Designing a minibinder for a Cysteiniphilum DUF2384 protein

How can a small helical protein grip a surface that is part oily and part polar? The site on this target, a DUF2384 domain-containing protein from Cysteiniphilum, combines helices bearing aromatic, aliphatic and basic side chains with a loop whose backbone offers hydrogen bonds. A binder must cover hydrophobic groups without stranding polar ones away from water. All structures and binding outcomes here come from computation, not measurement.

Target sequence, possibly one domain of the protein: MQLVDNLLGRANFKNKHIHAESDLYEEINQGIKSAAILRFAKSSGLTEEIVSSLIPINRKTYLRRKEMGMLDAKESDRLILIAKVYAHALEVFGTKEKVNNWLTTKNLALGERTPLELLKNSLGCQIIDNLLYRISYGIYS

Starting binder: SRRARLRELIRQAYEAAERMPPSAEKDEVQQRALLIEVGINADAFDDALVDEAIRTLEGIVARVRAQQS

The predicted pose of the binder on its target:
């Protein structure tokens, strides 16, 4: 949980202390600040264009909101889910460089899709998270 | 290149594993191919590790294919 609020920027959450999954659930329903998209791009090293393309927000709405607006519940849910998966990848790969190389390279295990492509919806995020557990098990067992 | 050769071997390992009946051996082949693919895709392998991965997958593919003929 701490790594997720660092990735998205603590100031972009309404509650000052994110300690548990239930805290994130409440933040999703309220919506987090749109600036979390830019903060995640900075934290991860992925481009703002890449990050915003993973969120169900159209370009016109994003540009209007991006400095002072709020994400709605669906947008916040996706961004927080992506941040959780990214945090898990950091635990597995150890560095942002390795994570980003993996995220952007076609993978035969994913039907020649990039892991990044799968992050565009909740099922894809779960597929990637499950893959990260399999990778961890193979490395550490 | 070596890396192109390795990616072809990864494909062959997945294809050979797909034809195997459910077993611990099938799971091990799939897991080995997965870990090697992850390593090359994360750009985590130097040339020596790529060469070792090539030798490993060549052995696995040859053994599995021999069992299937």
């Amino acid at each position: 949980m701490q790594l997720v609020d660092n990735l998205l920027g603590r100031a972009n959450f309404k509650n000052k202390h994110i300690h548990a999954e239930s805290d994130l659930y409440e933040e999703i329903n309220q919506g987090i600040k749109s600036a979390a998209i830019l903060r995640f791009a900075k934290s991860s090293g992925l481009t703002e264009e890449i990050v915003s393309s993973l969120i169900p927000i159209n370009r016109k709405t994003y540009l209007r909101r991006k400095e002072m607006g709020m994400l709605d519940a669906k947008e916040s849910d996706r961004l927080i889910l992506i941040a959780k998966v990214y945090a898990h990848a950091l635990e597995v790969f150890g560095t942002k460089e390795k994570v980003n190389n993996w995220l952007t390279t076609k993978n035969l295990a994913l039907g020649e899709r990039t892991p990044l492509e799968l992050l565009k919806n909740s099922l894809g995020c779960q597929i990637i998270d499950n893959l990260l557990y399999r990778i961890s098990y193979g490395i550490y067992s | 290149s070596r890396r192109a050769r390795l990616r072809e071997l990864i494909r062959q390992a997945y294809e050979a594993a797909e034809r195997m009946p459910p077993s611990a051996e099938k799971d091990e082949v799939q897991q080995r191919a997965l870990l090697i693919e992850v390593g090359i895709n994360a750009d985590a392998f130097d040339d020596a590790l790529v060469d070792e991965a090539i030798r490993t997958l060549e052995g696995i593919v040859a053994r599995v294919r021999a069992q299937q003929s």

Residues numbered up to 69 below are the binder's, and higher numbers are the target's. The binder initially meets the site through helix 1, helix 2 and the loop that follows. Each design is compared with the parent sequence, the best one so far.

1. Is binding preserved in the variant with L35I, E37L, N41V and A42M? No, predicted binding is sharply reduced. In the parent sequence these helix 2 residues are all engaged: Leu35 rests on target Ile135 and Gly138, Ala42 meets Phe93 and Lys98, and Glu37 and Asn41 hydrogen-bond to the target loop's backbone. Leucine and valine side chains cannot make such bonds, which may be why the variant has no reliable placement.

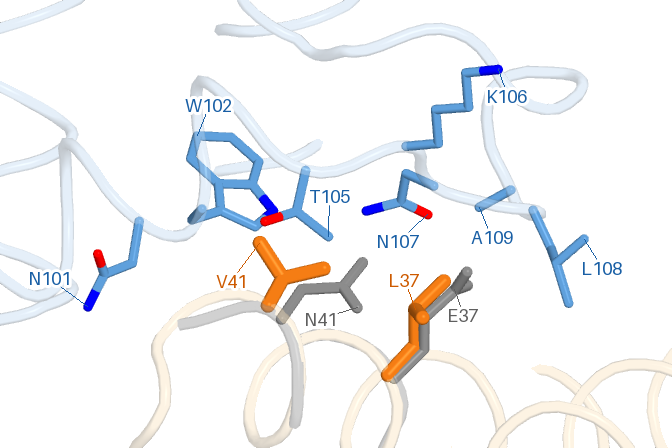
E37L and N41V overlaid on the earlier pose near target Lys106, Leu108 and Ala109, with old side chains gray, new ones orange and target residues blue. Only one of the repeated predictions is pictured each time, with dashes for its possible hydrogen bonds; a bond that most other predictions lack is treated as absent in the text.

2. Do A16L and V38G improve binding? Yes, predicted binding is much stronger, and both are carried forward. Position 16, in helix 1, makes no lasting target contact either way. Val38, in helix 2, presses against target Phe93 and Ile135, whereas glycine only grazes them and Trp102. Binder Leu35 shifts from Ile135 to Ile139, and Leu34 leaves Leu131. Removing the side chain may let the helix settle differently, though Leu16 could also contribute.

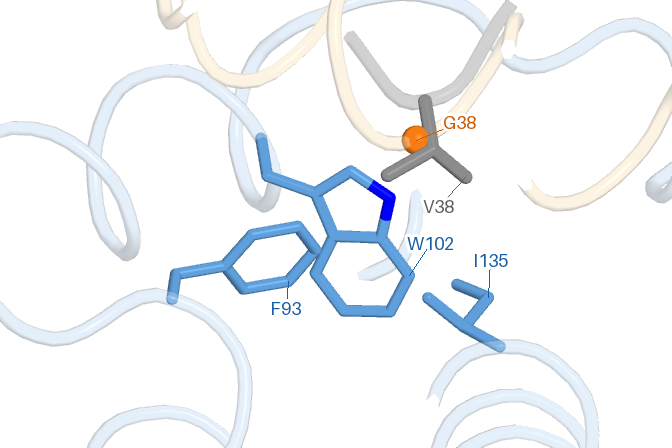
V38G beside target Phe93, Trp102 and Ile135.

3. Determine whether binding rises after Q30E and A42Y. No, it is predicted to fall steeply. Gln30, in helix 2, only brushes target Arg134. Ala42 fits its methyl group against Phe93 and Lys98 while its backbone hydrogen-bonds to Asn101. A tyrosine ring may crowd that spot, but the variant's position is too uncertain to tell.

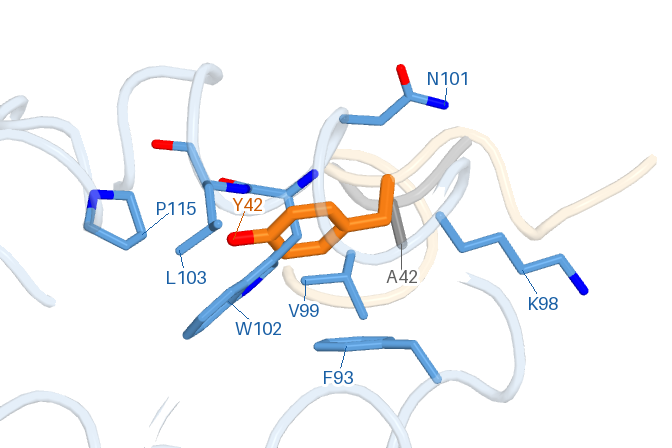
A42Y superimposed on the earlier pose, near target Phe93, Lys98, Asn101 and Trp102.

4. Is binding preserved with Q31E and A42V? No, the prediction is far weaker, with no dependable arrangement of the complex. Gln31, in helix 2, lies against target Tyr137 and hydrogen-bonds to the backbone of Arg134. Glutamate lacks its hydrogen-bond donor, and branched valine suits a helix less well than Ala42 does. Either could be responsible.

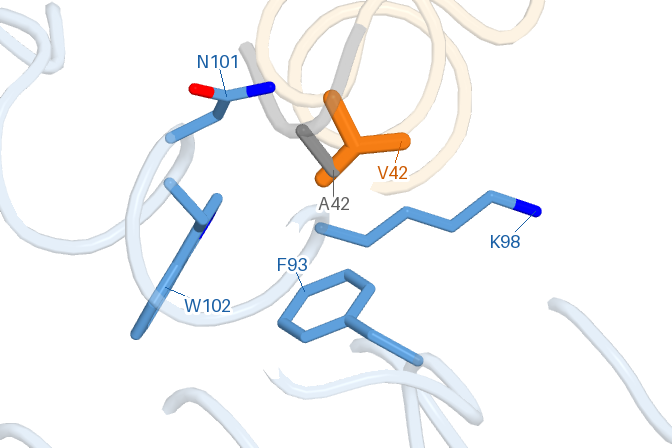
A42V with target Phe93, Lys98, Asn101 and Trp102.

5. Do Y14R and A44E improve binding? No, they make predicted binding much worse and leave the docking uncertain. Tyr14, in helix 1, covers target Leu108 and Ala109, a hydrophobic patch probably less suited to arginine. Ala44, in the binder's loop, touches Lys98. Glutamate might pair with that lysine, but the combination shows no benefit.

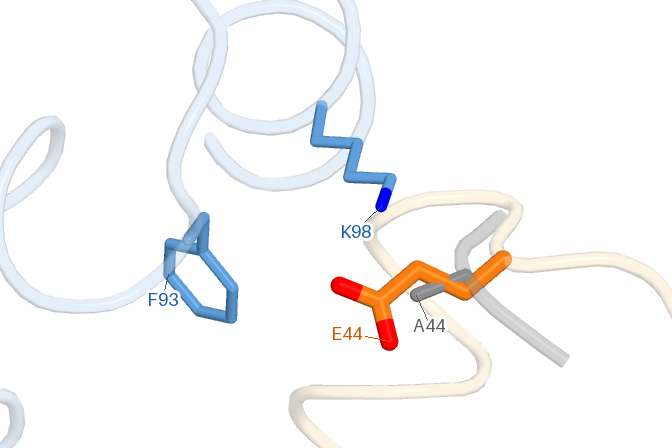
A44E placed on the earlier pose, beside target Phe93 and Lys98.

6. Determine whether binding rises after N41D and A42L. No, computed binding drops heavily, and no convincing complex emerges. Asn41 nestles against target Trp102 and Thr105 and hydrogen-bonds to the backbones of Trp102 and Lys106. Aspartate keeps the shape but replaces a donor with a charge that may be costly to bury. Leucine also adds bulk where Ala42 meets Phe93 and Lys98.

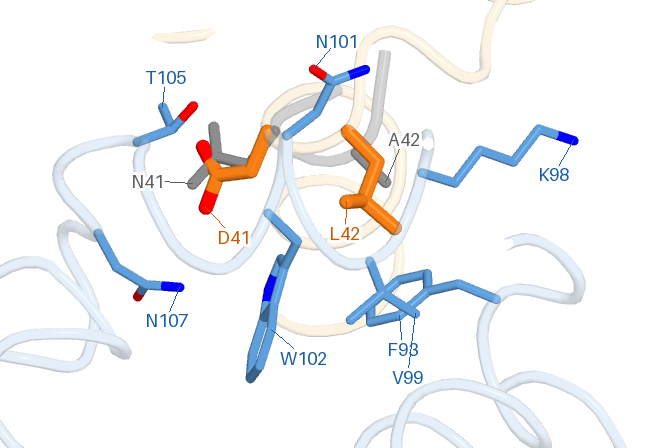
N41D and A42L overlaid on the earlier pose, among target Phe93, Lys98, Trp102 and Thr105.

7. Is binding preserved in the A42G, D43S variant? No, it is expected to be greatly reduced, and the binder cannot be placed with confidence. Glycine removes the methyl group facing target Phe93 and Lys98 and may loosen the end of helix 2. Serine replaces the loop's Asp43, which leans on Asn101. Crowding is an unlikely explanation here, since both side chains shrink.

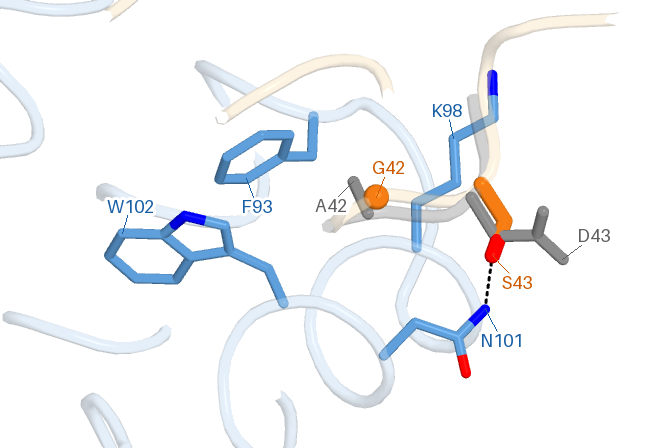
A42G and D43S near target Phe93, Lys98, Asn101 and Trp102.

8. Do R7W and R11Y improve binding? No, modelled binding is far worse, without a settled docking position. In helix 1, Arg7 skims target Lys106 and Leu108, while Arg11 lies along Leu108 and, in the starting design, forms a salt bridge with Glu112. Aromatic rings give up positive charge and flexibility, both plausibly useful beside this loop.

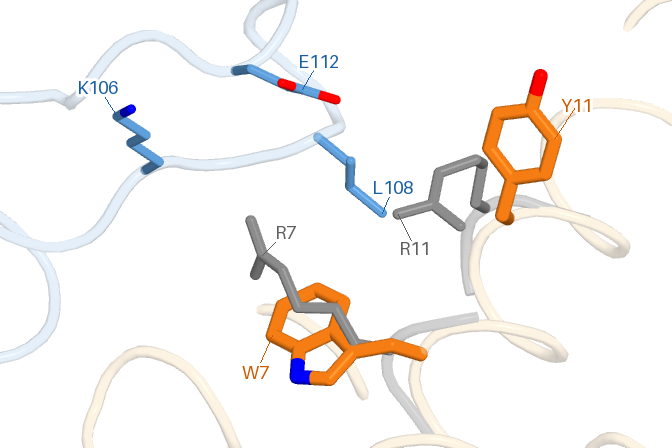
R7W and R11Y with target Lys106, Leu108 and Glu112.

9. Determine whether binding rises after G39M and A44S. Yes, it is predicted to rise, and this design becomes the parent sequence. Gly39, in helix 2, has no lasting contact, but methionine reaches target Phe93 and Ile139. Ser44 touches Lys98 more lightly than alanine, and binder Ala42 and Asp43 lose their hold on Asn101. A flexible hydrophobic chain covering more oily surface is the likelier source of the gain, though it is not tested alone.

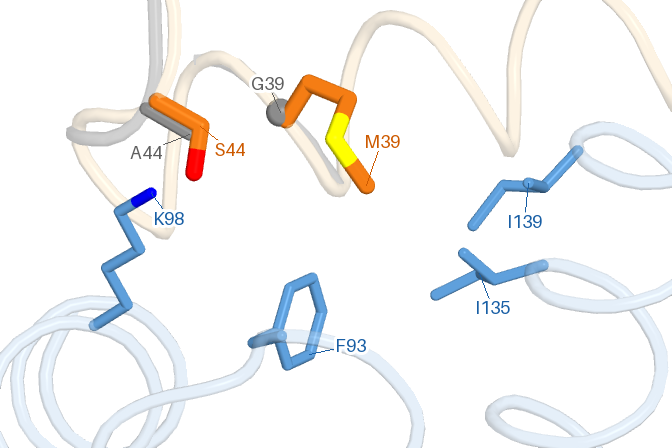
G39M and A44S with target Phe93, Lys98, Ile135 and Ile139.

10. Is binding preserved with L34Y, E37L, N41H and A42Y? No, the computed loss is large, and the variant has no trustworthy placement. Three rings arrive on helix 2, where Leu34 meets target Arg134, Asn41 meets Trp102 and Ala42 meets Phe93. Leucine again removes the Glu37 hydrogen bonds to Leu108 and Ala109. Crowding and lost polar pairing are both plausible.

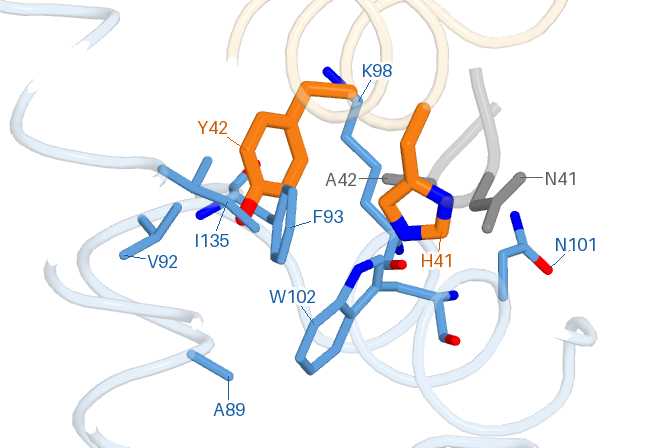
N41H and A42Y superimposed on the earlier pose, near target Phe93, Lys98, Asn101 and Trp102.

11. Do I10L, G38F, N41H and A42L improve binding? No, they make predicted binding worse. Leu10, in helix 1, keeps isoleucine's contact with target Leu108, and Phe38 reaches Val92, Phe93, Ile135 and Ile139. However, His41 exchanges the hydrogen bonds to Trp102 and Lys106 for one to Asn101, and Leu42 leaves Phe93 and hardly meets Lys98. The added hydrophobic contact apparently does not repay these changes.

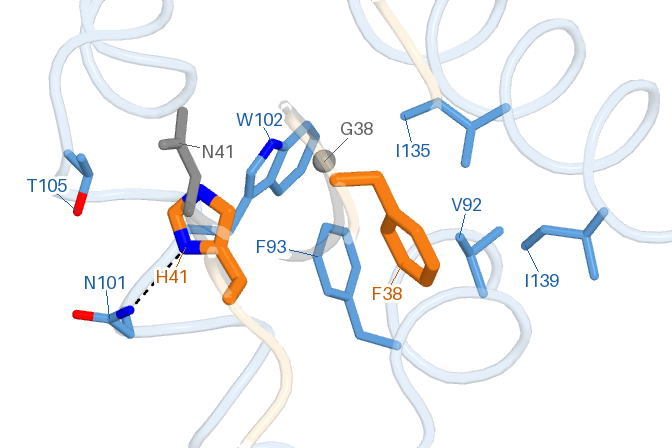
G38F and N41H among target Val92, Phe93, Asn101, Trp102 and Ile139.

12. Determine whether binding rises after G38V and S44A. No, the prediction falls sharply. Both restore starting residues, with Val38 back against target Phe93 and Ile135 and Ala44 against Lys98. Elsewhere binder Leu34 regains Leu131, but Ile10 loses Leu108, Gln31 loses Tyr137 and Asn41 no longer rests on Trp102. Together with design 2, this suggests that valine makes local contacts at the expense of the wider fit.

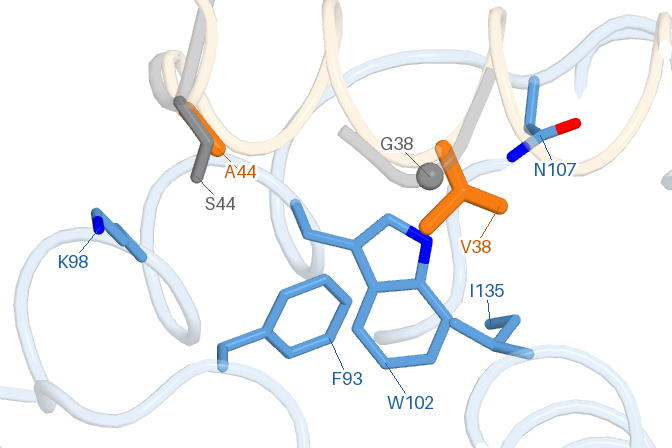
G38V and S44A with target Phe93, Lys98, Trp102 and Ile135.

13. Is binding preserved in the E37D, D43F variant? No, predicted binding is much reduced, and the complex becomes ill-defined. Aspartate keeps the charge of Glu37 but is one carbon shorter, so it may not reach the backbone of target Leu108 and Ala109. Phenylalanine also puts a large hydrophobic group in the binder's loop, where Asp43 only skims Asn101.

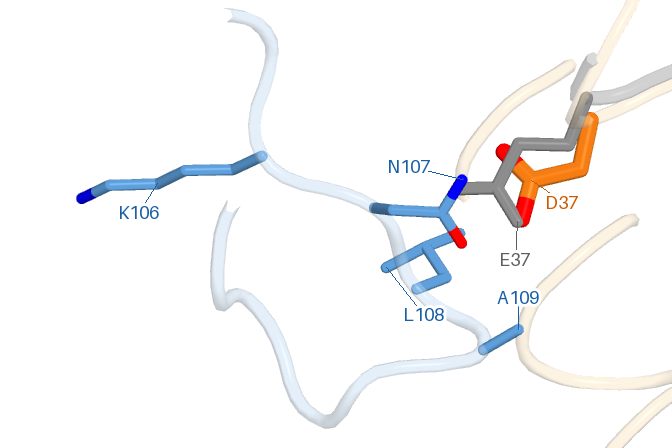
E37D beside target Lys106, Asn107, Leu108 and Ala109.

14. Do E18G, Q31A, L49E and A53N improve binding? Yes, the prediction improves, and all four join the parent sequence. Position 18 in helix 1 and positions 49 and 53 in helix 3 make no sustained target contact before or after. Ala31 touches target Tyr137 more lightly than glutamine, and binder Ala42 recovers its backbone hydrogen bond to Asn101. Gln31 appears dispensable, but the contacts do not reveal which substitution helps.

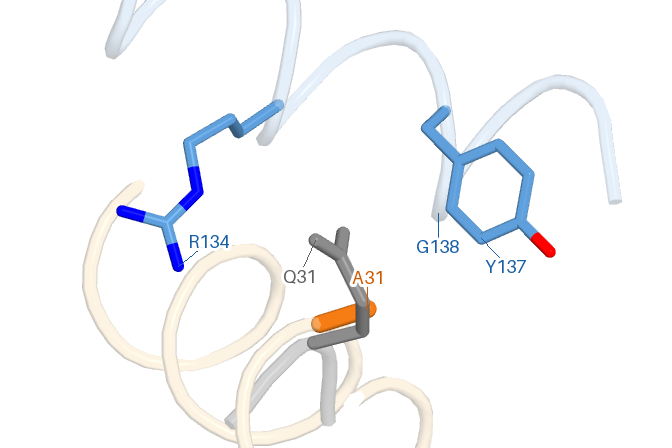
Q31A near target Arg134, Tyr137 and Gly138.

15. Determine whether binding rises after L34F and L35F. No, it is predicted to fall. Phe34 keeps leucine's contact with target Arg134 and adds Ala109 and Leu131, while Phe35 keeps Gly138 and Ile139 and adds Ile135. Yet binder Ile10 loses Leu108. The larger rings on helix 2 may shift the binder enough to weaken the fit of helix 1.

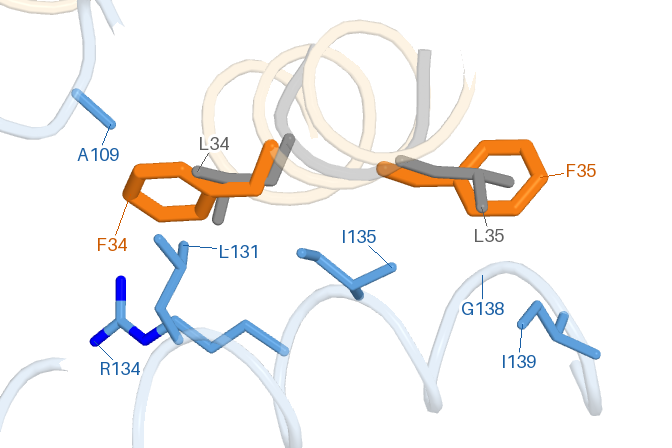
L34F and L35F with target Leu131, Arg134, Ile135 and Ile139.

16. Is binding preserved with I10L and F45L? Yes, it is essentially preserved in the prediction, though the parent sequence stays. Leu10 meets target Leu108 more lightly than isoleucine, and binder Met39 loses Ile139. Loop position 45 has no persistent target contact with either residue. These conservative hydrophobic exchanges seem tolerable together.

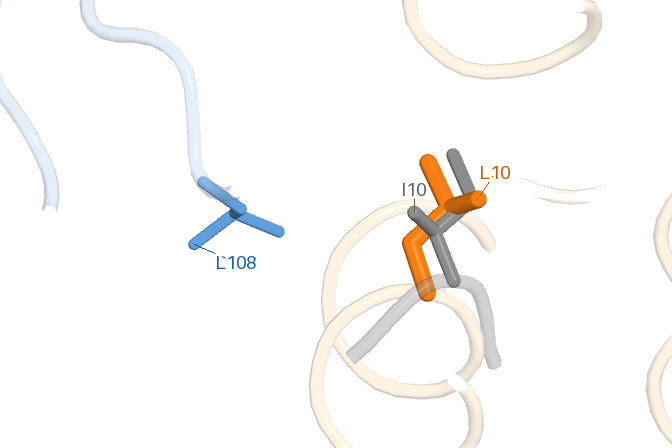
I10L beside target Leu108.

17. Do I10L and D43G improve binding? No, they make computed binding worse. Leu10 again only grazes target Leu108, and Gly43 loses aspartate's faint contact with Asn101. A new salt bridge from binder Arg7 to Glu112 and a hydrogen bond from Ser44 to Lys98 do not compensate. Since I10L is tolerated in design 16, suspicion falls on glycine, which may loosen the loop.

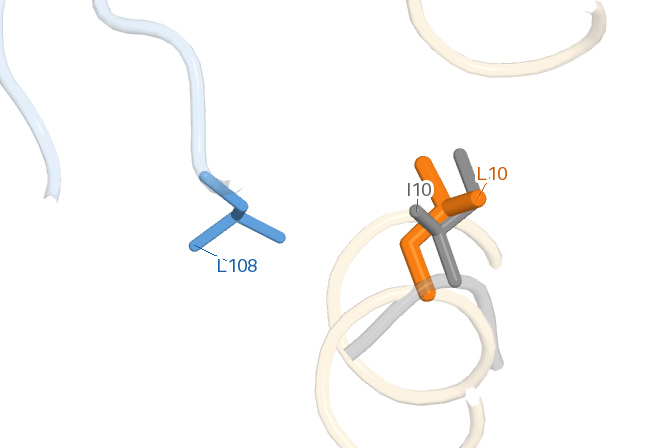
I10L and its target neighbor Leu108.

18. Determine whether binding rises after A31K and E37N. No, a large fall is predicted, with no clear bound arrangement. Lysine replaces Ala31, which brushes target Tyr137, and brings positive charge near Arg134. Asparagine is shorter than Glu37 and neutral, so it probably grips the backbone of Leu108 and Ala109 less well.

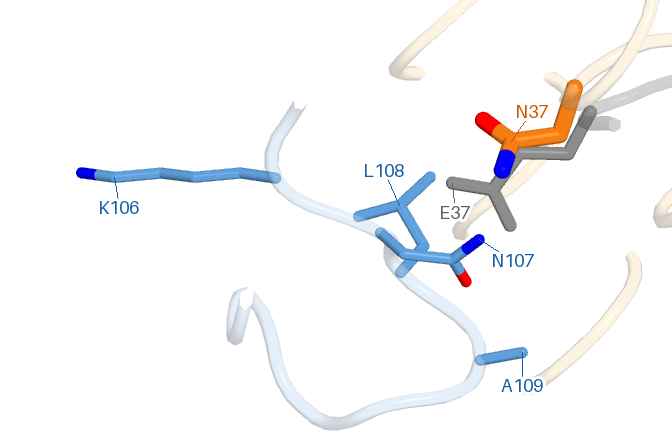
E37N overlaid on the earlier pose, beside target Asn107, Leu108 and Ala109.

19. Is binding preserved in the E52A, V64L variant? No, predicted binding is greatly reduced. Both positions lie in helix 3, and neither the old nor the new residues keep any contact with the target. The contacts leave this result unexplained.

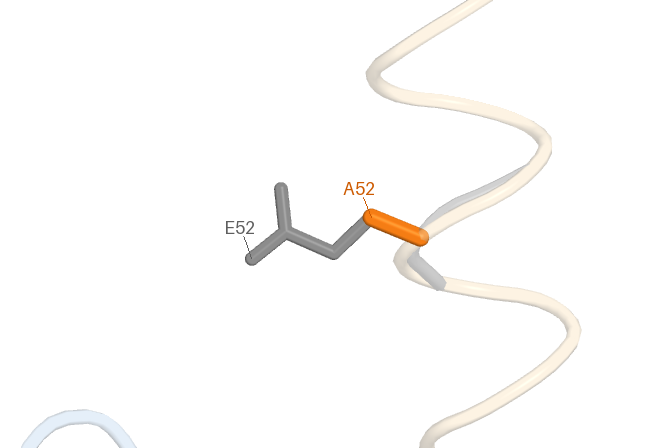
E52A, with the old binder superimposed on the new pose and no target residue close enough to draw.

The best design overall is design 14, carrying A16L, E18G, Q31A, V38G, G39M, A44S, L49E and A53N. It is predicted to bind far better than the starting binder, with a confidently modelled interface.

Final binder: SRRARLRELIRQAYELAGRMPPSAEKDEVQARALLIEGMINADSFDDAEVDENIRTLEGIVARVRAQQS

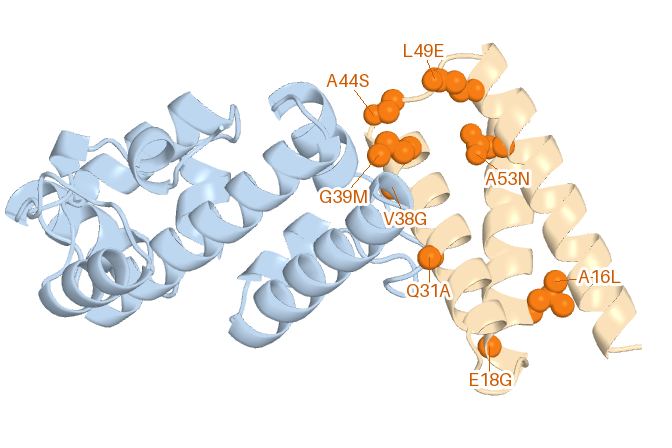
The whole final complex, with the target pale blue, the binder pale orange and side chains that differ from the start as orange spheres.

What does this target want from a binder? Because substitutions always come in groups, preferences at single positions are inferences. The predictions favor polar anchors on helix 2: Glu37, long enough to hydrogen-bond to the backbone of target Leu108 and Ala109, and Asn41, bonding to the backbone of Lys106. Around them they favor glycine at 38, flexible hydrophobic methionine at 39 against target Phe93 and Ile139, and alanine at 42 against Phe93 and Lys98, with small Ser44 nearby. Leu34 and Leu35 supply medium-sized aliphatic cover for target Arg134, Gly138 and Ile139. From helix 1, Ile10 and Tyr14 shield target Leu108, while Arg11 supplies positive charge for Glu112.

The predictions argue against replacing Glu37, Asn41, Ala42 or Asp43, restoring valine at 38, or adding aromatic bulk to helix 2 simply to touch more surface. On this target they favor a helix whose side chains leave room for its backbone-directed hydrogen bonds and for helix 1 to reach the loop.